Client: Which part of the target does this binder cover? The target is a DUF3888 domain-containing protein from Clostridium, and the design is a 66-residue minibinder.

Target sequence: MKQPSKIEQPQLTENSREVIYKDMVISLLIPYMQKEINNYYKEYLTELPIIFPYSVDIVNVERQGGSGYLIRLEVIAHPFVGPINTVGDDRIIIETGAFGSVKIIKFEHIKSYQLPWNWQHIIKKPY

Starting binder sequence: DKREKARRAIEREIEIHELVADILREMIAQIDASGADMSELRATLAGNLELTEAYIRQLRRMLRQL

In silico complex, binder last:
Amino acid sequence: MKQPSKIEQPQLTENSREVIYKDMVISLLIPYMQKEINNYYKEYLTELPIIFPYSVDIVNVERQGGSGYLIRLEVIAHPFVGPINTVGDDRIIIETGAFGSVKIIKFEHIKSYQLPWNWQHIIKKPY
Amino acid sequence: DKREKARRAIEREIEIHELVADILREMIAQIDASGADMSELRATLAGNLELTEAYIRQLRRMLRQL
């Protein structure tokens, strides 16, 4: 005696609550990260590279002691110019608190990528 | 098609952050209308709005250069 399958498998893999929350967090924080990226690259490039939420990897998330709402996020950002020409890998440590406060704790440039020949004109000096 | 894919991605990011900016403006307006002393929260929201607007401007510049 077979029952028809009533289990409609939800699409949890890419729509899991954790993935959705991660995407929301990165999207809201990206303007703060973009400011730090601009601050670093303005000395080296005539065009400031952009990050998108999908070009940011979360490396660590940790609740800080003393406050229930202080959370530290560590990411690697992959800023790019033009049609996805990555210019570097940059570590950013971000601290969020109650009421939407955001503080950039650290910016660290890790790696520089060689740009294609048709983009090398934007380099003011080696980085 | 890579150029078109990039254009669509930039346009989507603009739409998302325009919505975020609208929400921030409404929250600030509600604080101002309330008369409550919420100066720290208001300053945080205003800072968030300024950075969001700057990001949108940077995205629009990139969109024009595609």

Consultant: Two binder helices lie across a helical stretch of the target, from S27 to N38, and the neighbouring loops bearing I50, F52 and F80. The surface mixes hydrophobic side chains with polar groups available for hydrogen bonds. All the structures here are computer models, and each effect on binding is a prediction drawn from them, not a measurement.

Client: The first round pairs V20->L with Q58->Y. Binder V20 rests on target L28, while Q58 lies against target Q34 and I50 and hydrogen-bonds to N38.

Consultant: The pair ranks worse, so the starting design remains the parent sequence, the best so far and the base for the next substitution. The variant cannot be placed reliably on the target. Both side chains grow, so crowding is possible, but neither can be singled out.

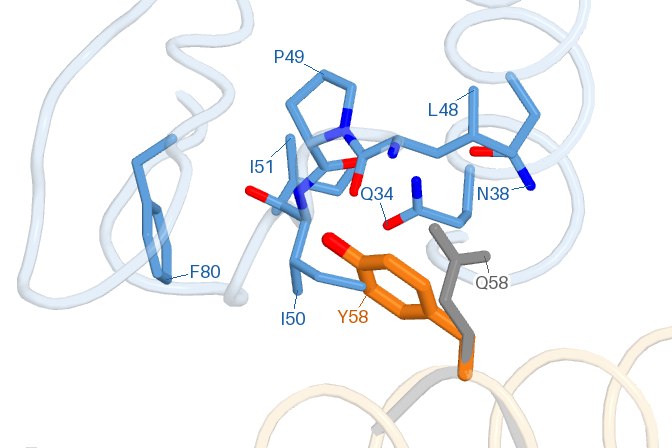
Q58->Y laid onto the parent pose near target Q34, N38 and I50, with the old side chain gray, the new one orange and target residues blue. Only one of the repeated predictions is pictured each time, with dashes for its possible hydrogen bonds; only those that persist from model to model count as bonds in the text.

Client: What about T44->N? That threonine, on the binder's second helix, only grazes target F99, G100 and S101.

Consultant: It ranks far better and enters the parent sequence. N44 hydrogen-bonds to the backbone of target F99 and settles against G100 and S101. Its amide probably reaches a loop that threonine was too short to engage. Elsewhere, binder L66 meets target G82, and binder N48 loses its hydrogen bond to target Y32.

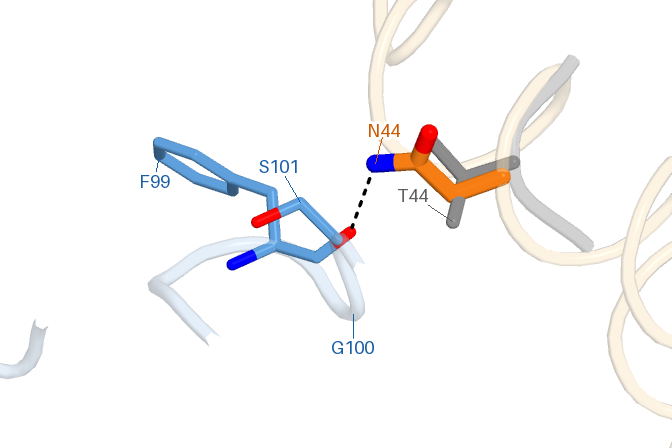
T44->N beside target F99, G100 and S101.

Client: Then comes L66->Y, at the binder's tail, where leucine touches target G82.

Consultant: The ranking is essentially unchanged, and L66 stays. Tyrosine hydrogen-bonds to the backbone of target G82, while contacts around target I50 and F80 shuffle. A bond from a potentially mobile chain end may be worth little.

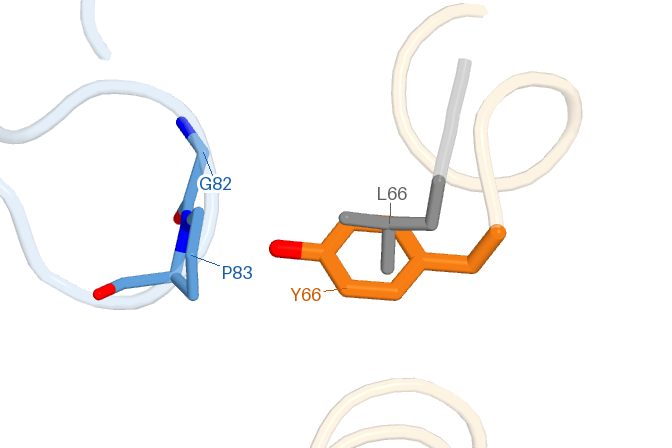
L66->Y near target G82 and P83.

Client: How does T52->L fare? Binder T52 hardly reaches target P31.

Consultant: This is expected to hurt, and is dropped. Leucine does sit against P31, but the binder's first helix gives up contacts: E13 with target P53, H17 with S27 and V20 with L28. The extra bulk may nudge that helix away.

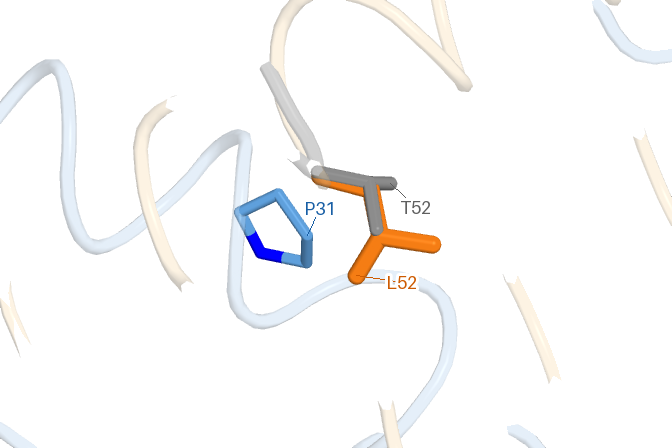
T52->L next to target P31.

Client: Suppose N44->S comes with L51->I. Binder N44 holds the target's F99 loop, and L51 nestles among target P31, Y32 and K35.

Consultant: That ranks far worse than the parent sequence, and no dependable bound arrangement emerges. Serine may be too short for the loop, and isoleucine, branched near the backbone, may fit the helix and its target patch poorly. Either could be responsible.

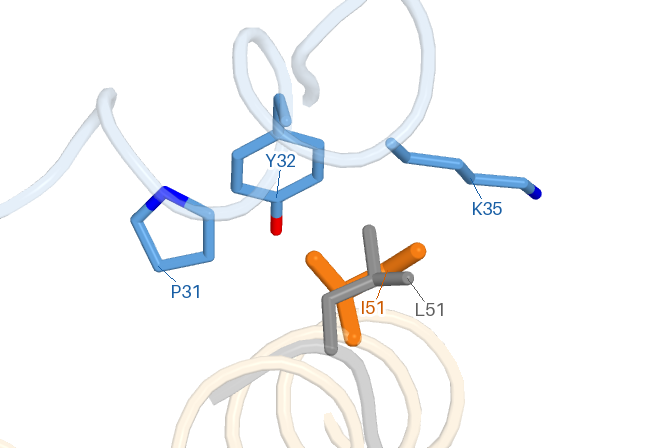
L51->I among target P31, Y32 and K35.

Client: And Y55->L alone? The binder's tyrosine lies on target I30, P31 and Q34 and hydrogen-bonds to the backbone of I51.

Consultant: It is expected to hurt badly, so Y55 stays. The binder's placement becomes uncertain. Leucine is hydrophobic but has neither the broad ring nor the hydroxyl, which suggests that this site depends on tyrosine's shape, its hydrogen bond, or both.

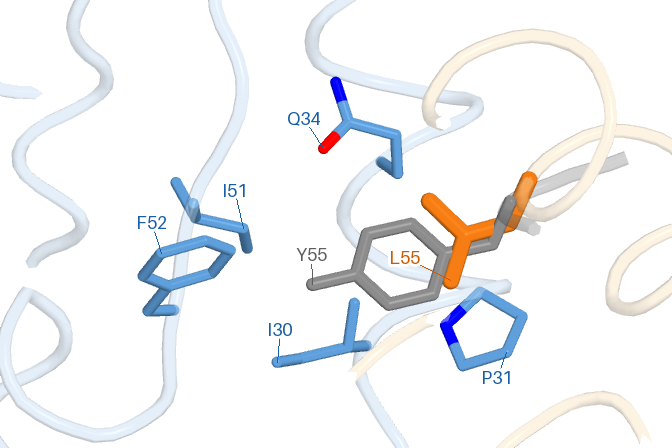
Y55->L with target I30, P31, Q34 and I51.

Client: This round combines N44->I and Y55->Q. The old residues bond to the target backbone at F99 and I51, respectively.

Consultant: The combination ranks far worse and is discarded, with no trustworthy pose to inspect. Isoleucine's side chain cannot hydrogen-bond, and glutamine, though polar, lacks an aromatic face. Both losses plausibly matter, in unknown proportions.

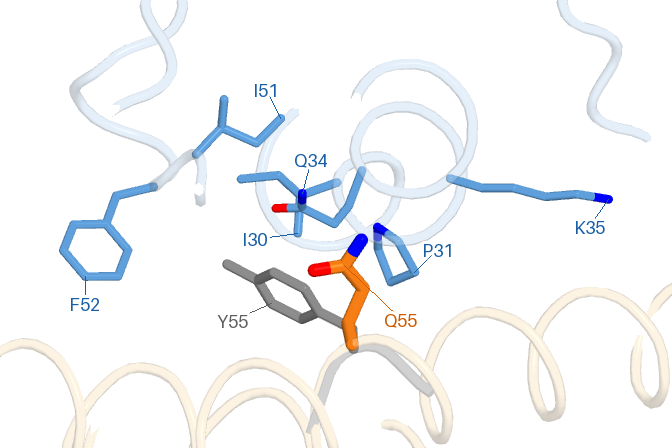
Y55->Q laid onto the parent pose near target I30, P31, Q34 and I51.

Client: What happens with Q58->R, replacing the glutamine that touches target Q34, N38 and I50?

Consultant: Arginine ranks far worse, so Q58 remains. It keeps the contact with target I50 and bonds to the backbone of L48, but leaves Q34 and N38. Binder A9 and L66 also lose their contacts with target F52 and G82. The longer, charged side chain seems to overshoot a site that glutamine fits.

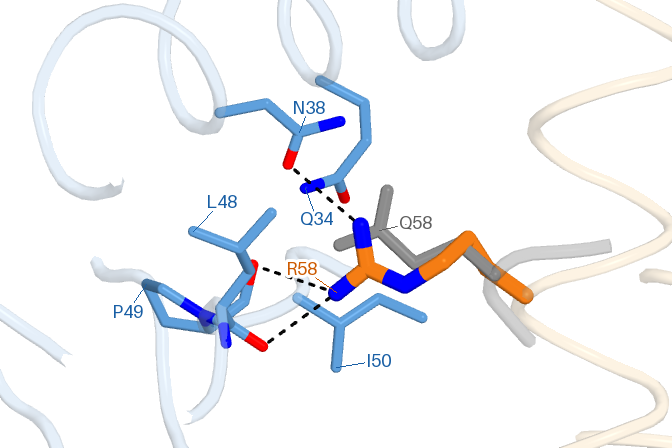
Q58->R among target Q34, N38, L48 and I50.

Client: On the binder's first helix, A9 touches target F52. What does A9->L do?

Consultant: It is expected to help, and joins the parent sequence. L9 keeps target F52 and also reaches Y54. The larger side chain probably buries aromatic surface that a methyl group leaves exposed.

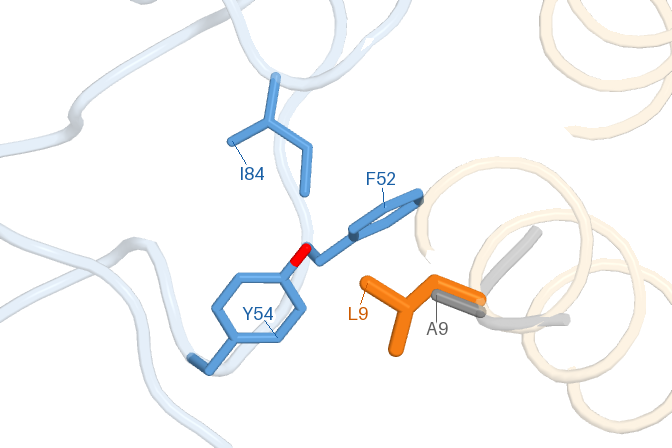
A9->L beside target F52, Y54 and I84.

Client: Next are R3->D and L9->F. Binder R3 just brushes target P83, and L9 spans target F52 and Y54.

Consultant: Together they rank worse, and neither is kept. D3 has no lasting target contact, and F9 touches only F52. Binder M62 gains target F80, while L66 loses G82. A rigid ring may fit less well than leucine, though the charge reversal could also contribute.

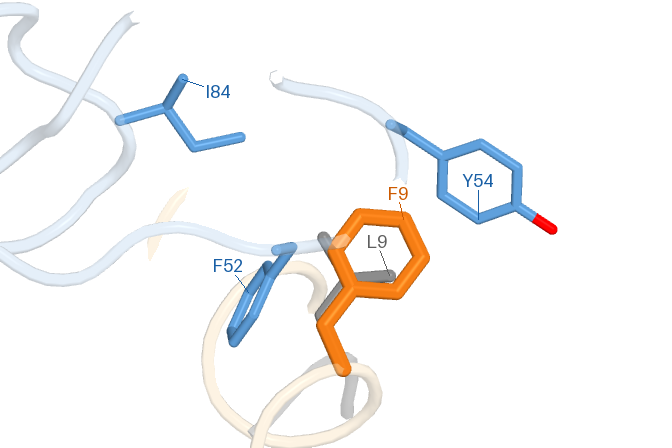
L9->F beside target F52, Y54 and I84.

Client: How about N44->L with M62->Q? Binder N44 engages target F99 through S101, and M62 leans on target I50.

Consultant: These are expected to hurt, so the parent sequence stands. L44 retains only target S101, and binder E40 and L41 lose their contacts with target F99. Q62 keeps I50 and bonds to the backbone of target L48. A looser hold on the F99 loop is a likely cost, but the two effects aren't separated.

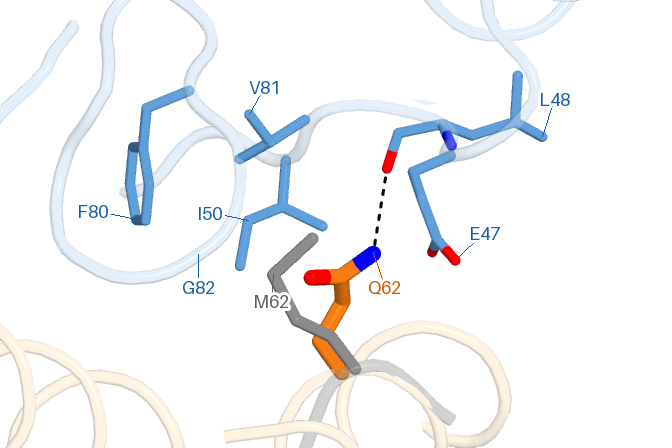
M62->Q near target L48, I50 and F80.

Client: Consider E13->I plus Q58->D. Binder E13 lies on target F52 and P53. Q58 contacts target Q34 and I50, bonding to N38 and, in this parent, the backbone of P49.

Consultant: The variant ranks far worse and is set aside. I13 keeps the same partners, whereas D58 retains only the N38 bond. Binder L9 loses target Y54 and E40 loses F99, although M62 gains V81. Aspartate may be too short to fill the site, but I13 could share the blame.

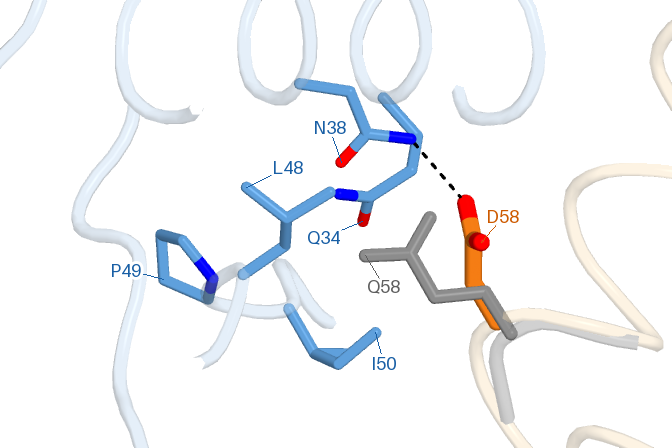
Q58->D among target Q34, N38, P49 and I50.

Client: What of I16->M with Y55->R? Binder I16 skims target S27, while Y55 covers the patch around target P31 and bonds to I51.

Consultant: They are expected to hurt greatly, and neither carries forward. The models give no clear placement. As with leucine and glutamine at binder position 55, losing the tyrosine ring is a plausible cause, though the effect of M16 is unknown.

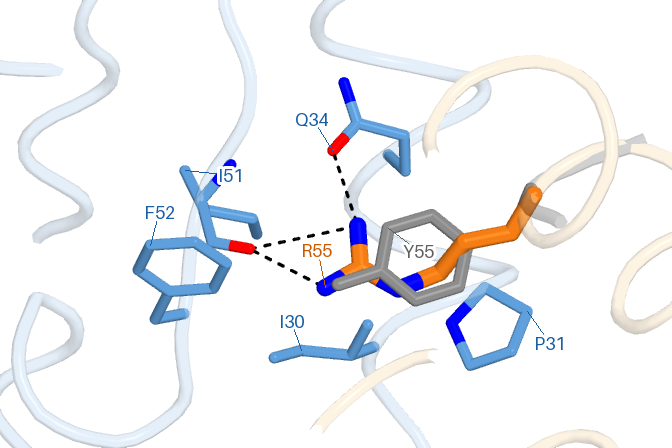
Y55->R with target I30, P31, Q34 and I51.

Client: Now take E40->D and L51->M. Binder E40 rests against target F99, and L51 against target P31, Y32 and K35.

Consultant: This pair ranks far worse, leaving the parent sequence as it is. M51 keeps leucine's partners, but D40 makes no consistent target contact, and binder N44 slips off target G100 and S101. Binder N48 trades packing against target Y32 for a hydrogen bond. Shortening residue 40 may unsettle the loop contacts, or methionine may fit less snugly.

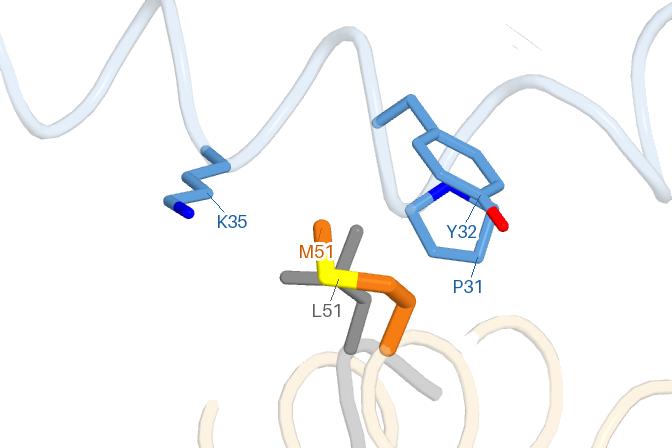
L51->M among target P31, Y32 and K35.

Client: Binder L41 also touches target F99. Does L41->Y change anything?

Consultant: It ranks about level with the parent sequence, which keeps L41. Tyrosine contacts the same F99, so this position seems to tolerate a ring without profiting from it.

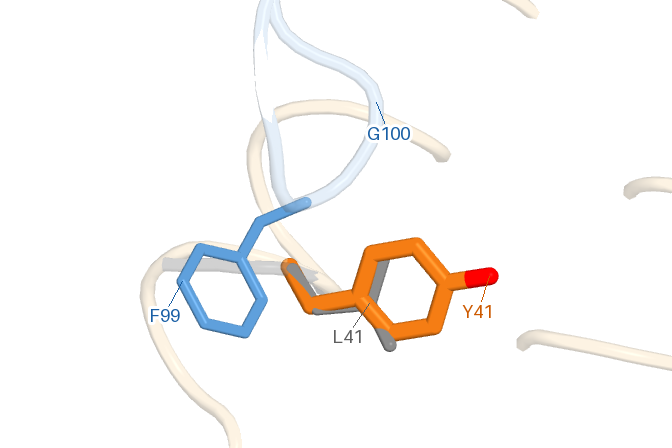
L41->Y near target F99 and G100.

Client: Another round joins I10->T and N48->H. Binder I10 sits on target I50 and F52, and N48 on target Y32.

Consultant: The result ranks better, and both enter the parent sequence. H48 keeps Y32 and adds a hydrogen bond to the backbone of target L28. T10 only grazes F52, while binder M62 picks up target F52 and F80. Histidine's ability to pack and bond at once may explain the gain, but so might the rearrangement around F52.

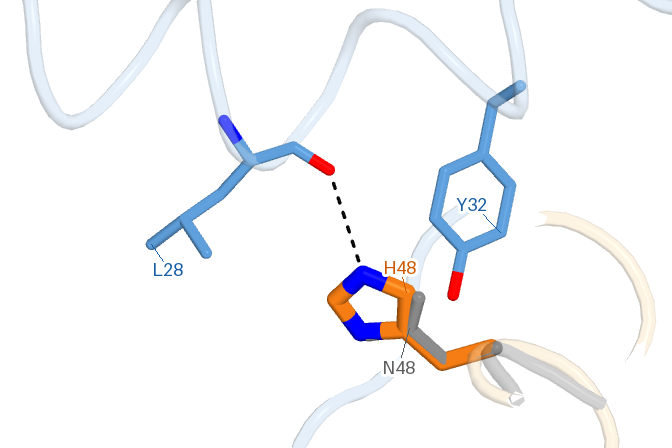
N48->H beside target L28 and Y32.

Client: And H17->Y with L51->W? Binder H17 bonds to the backbone of target S27 and touches I30, while L51 occupies the target's P31, Y32 and K35 patch.

Consultant: That is expected to hurt severely, so both are left out. No convincing bound structure appears. Tryptophan may overfill leucine's site, and tyrosine may disrupt the S27 bond, but there are no contacts to confirm either idea.

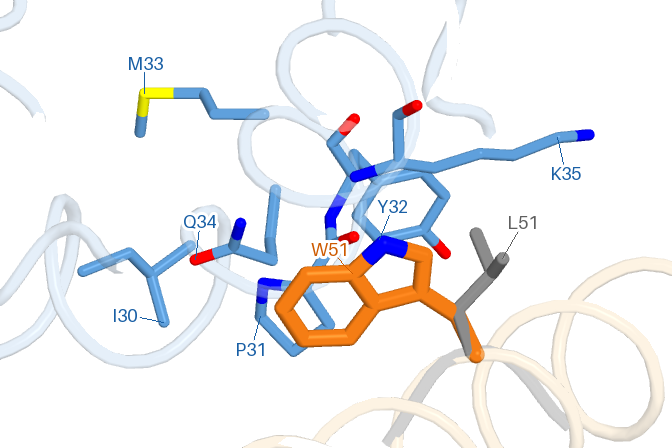
L51->W laid onto the parent pose near target P31, Y32 and K35.

Client: What about H17->Q with M62->Y? Binder H17 has those same S27 and I30 contacts, and M62 touches target I50, F52 and F80.

Consultant: These are expected to help, and both carry forward. Q17 preserves the S27 bond, though it leaves I30. Y62 lies against target I50, F80 and G82 and hydrogen-bonds to the G82 backbone, while binder T10 closes onto target F52. Tyrosine plausibly secures that loop, although the gain belongs to the pair.

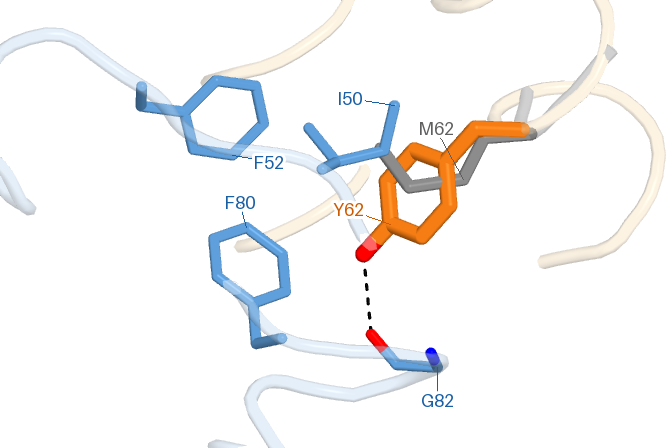
M62->Y among target I50, F52, F80 and G82.

Client: Which design comes out best overall?

Consultant: The one carrying A9->L, I10->T, H17->Q, T44->N, N48->H and M62->Y. It ranks far better than the start, and its interface is predicted with confidence.

Final binder sequence: DKREKARRLTEREIEIQELVADILREMIAQIDASGADMSELRANLAGHLELTEAYIRQLRRYLRQL

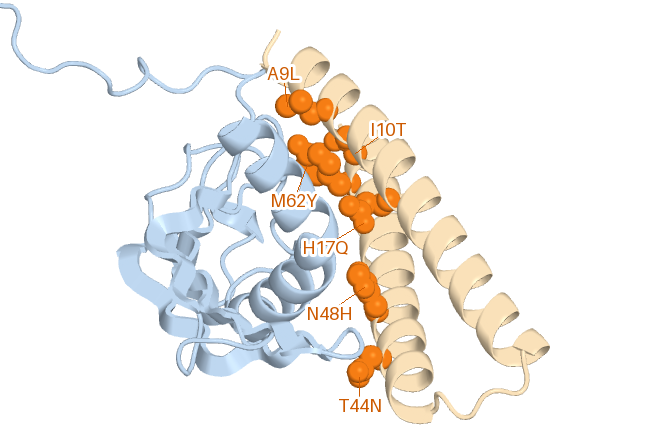
The whole final complex, with the target pale blue, the binder pale orange and side chains that differ from the start as orange spheres.

Client: So what does this target want from a binder?

Consultant: At the centre, the predictions favor keeping binder Y55 over target P31, with its bond to the I51 backbone, and Q58 between target Q34, N38 and I50. Single substitutions support both. Binder L51 also looks worth keeping, though its replacements all come paired with other changes.

Around that centre, they favor side chains that pack while hydrogen-bonding to the target's backbone. Binder N44 at target F99 is the clearest case, with H48 at L28 and Y62 at G82 supported only as parts of pairs. On the first helix, they favor leucine at 9 against target F52 and Y54, and accept glutamine at 17 for the S27 bond.

They disfavor losing the tyrosine at binder position 55, arginine at 58 and leucine at 52. Less certainly, they also count against aspartate at 40 or 58, phenylalanine at 9, and serine or hydrophobic residues at 44. A new contact is not enough in itself, especially when established ones are lost in exchange.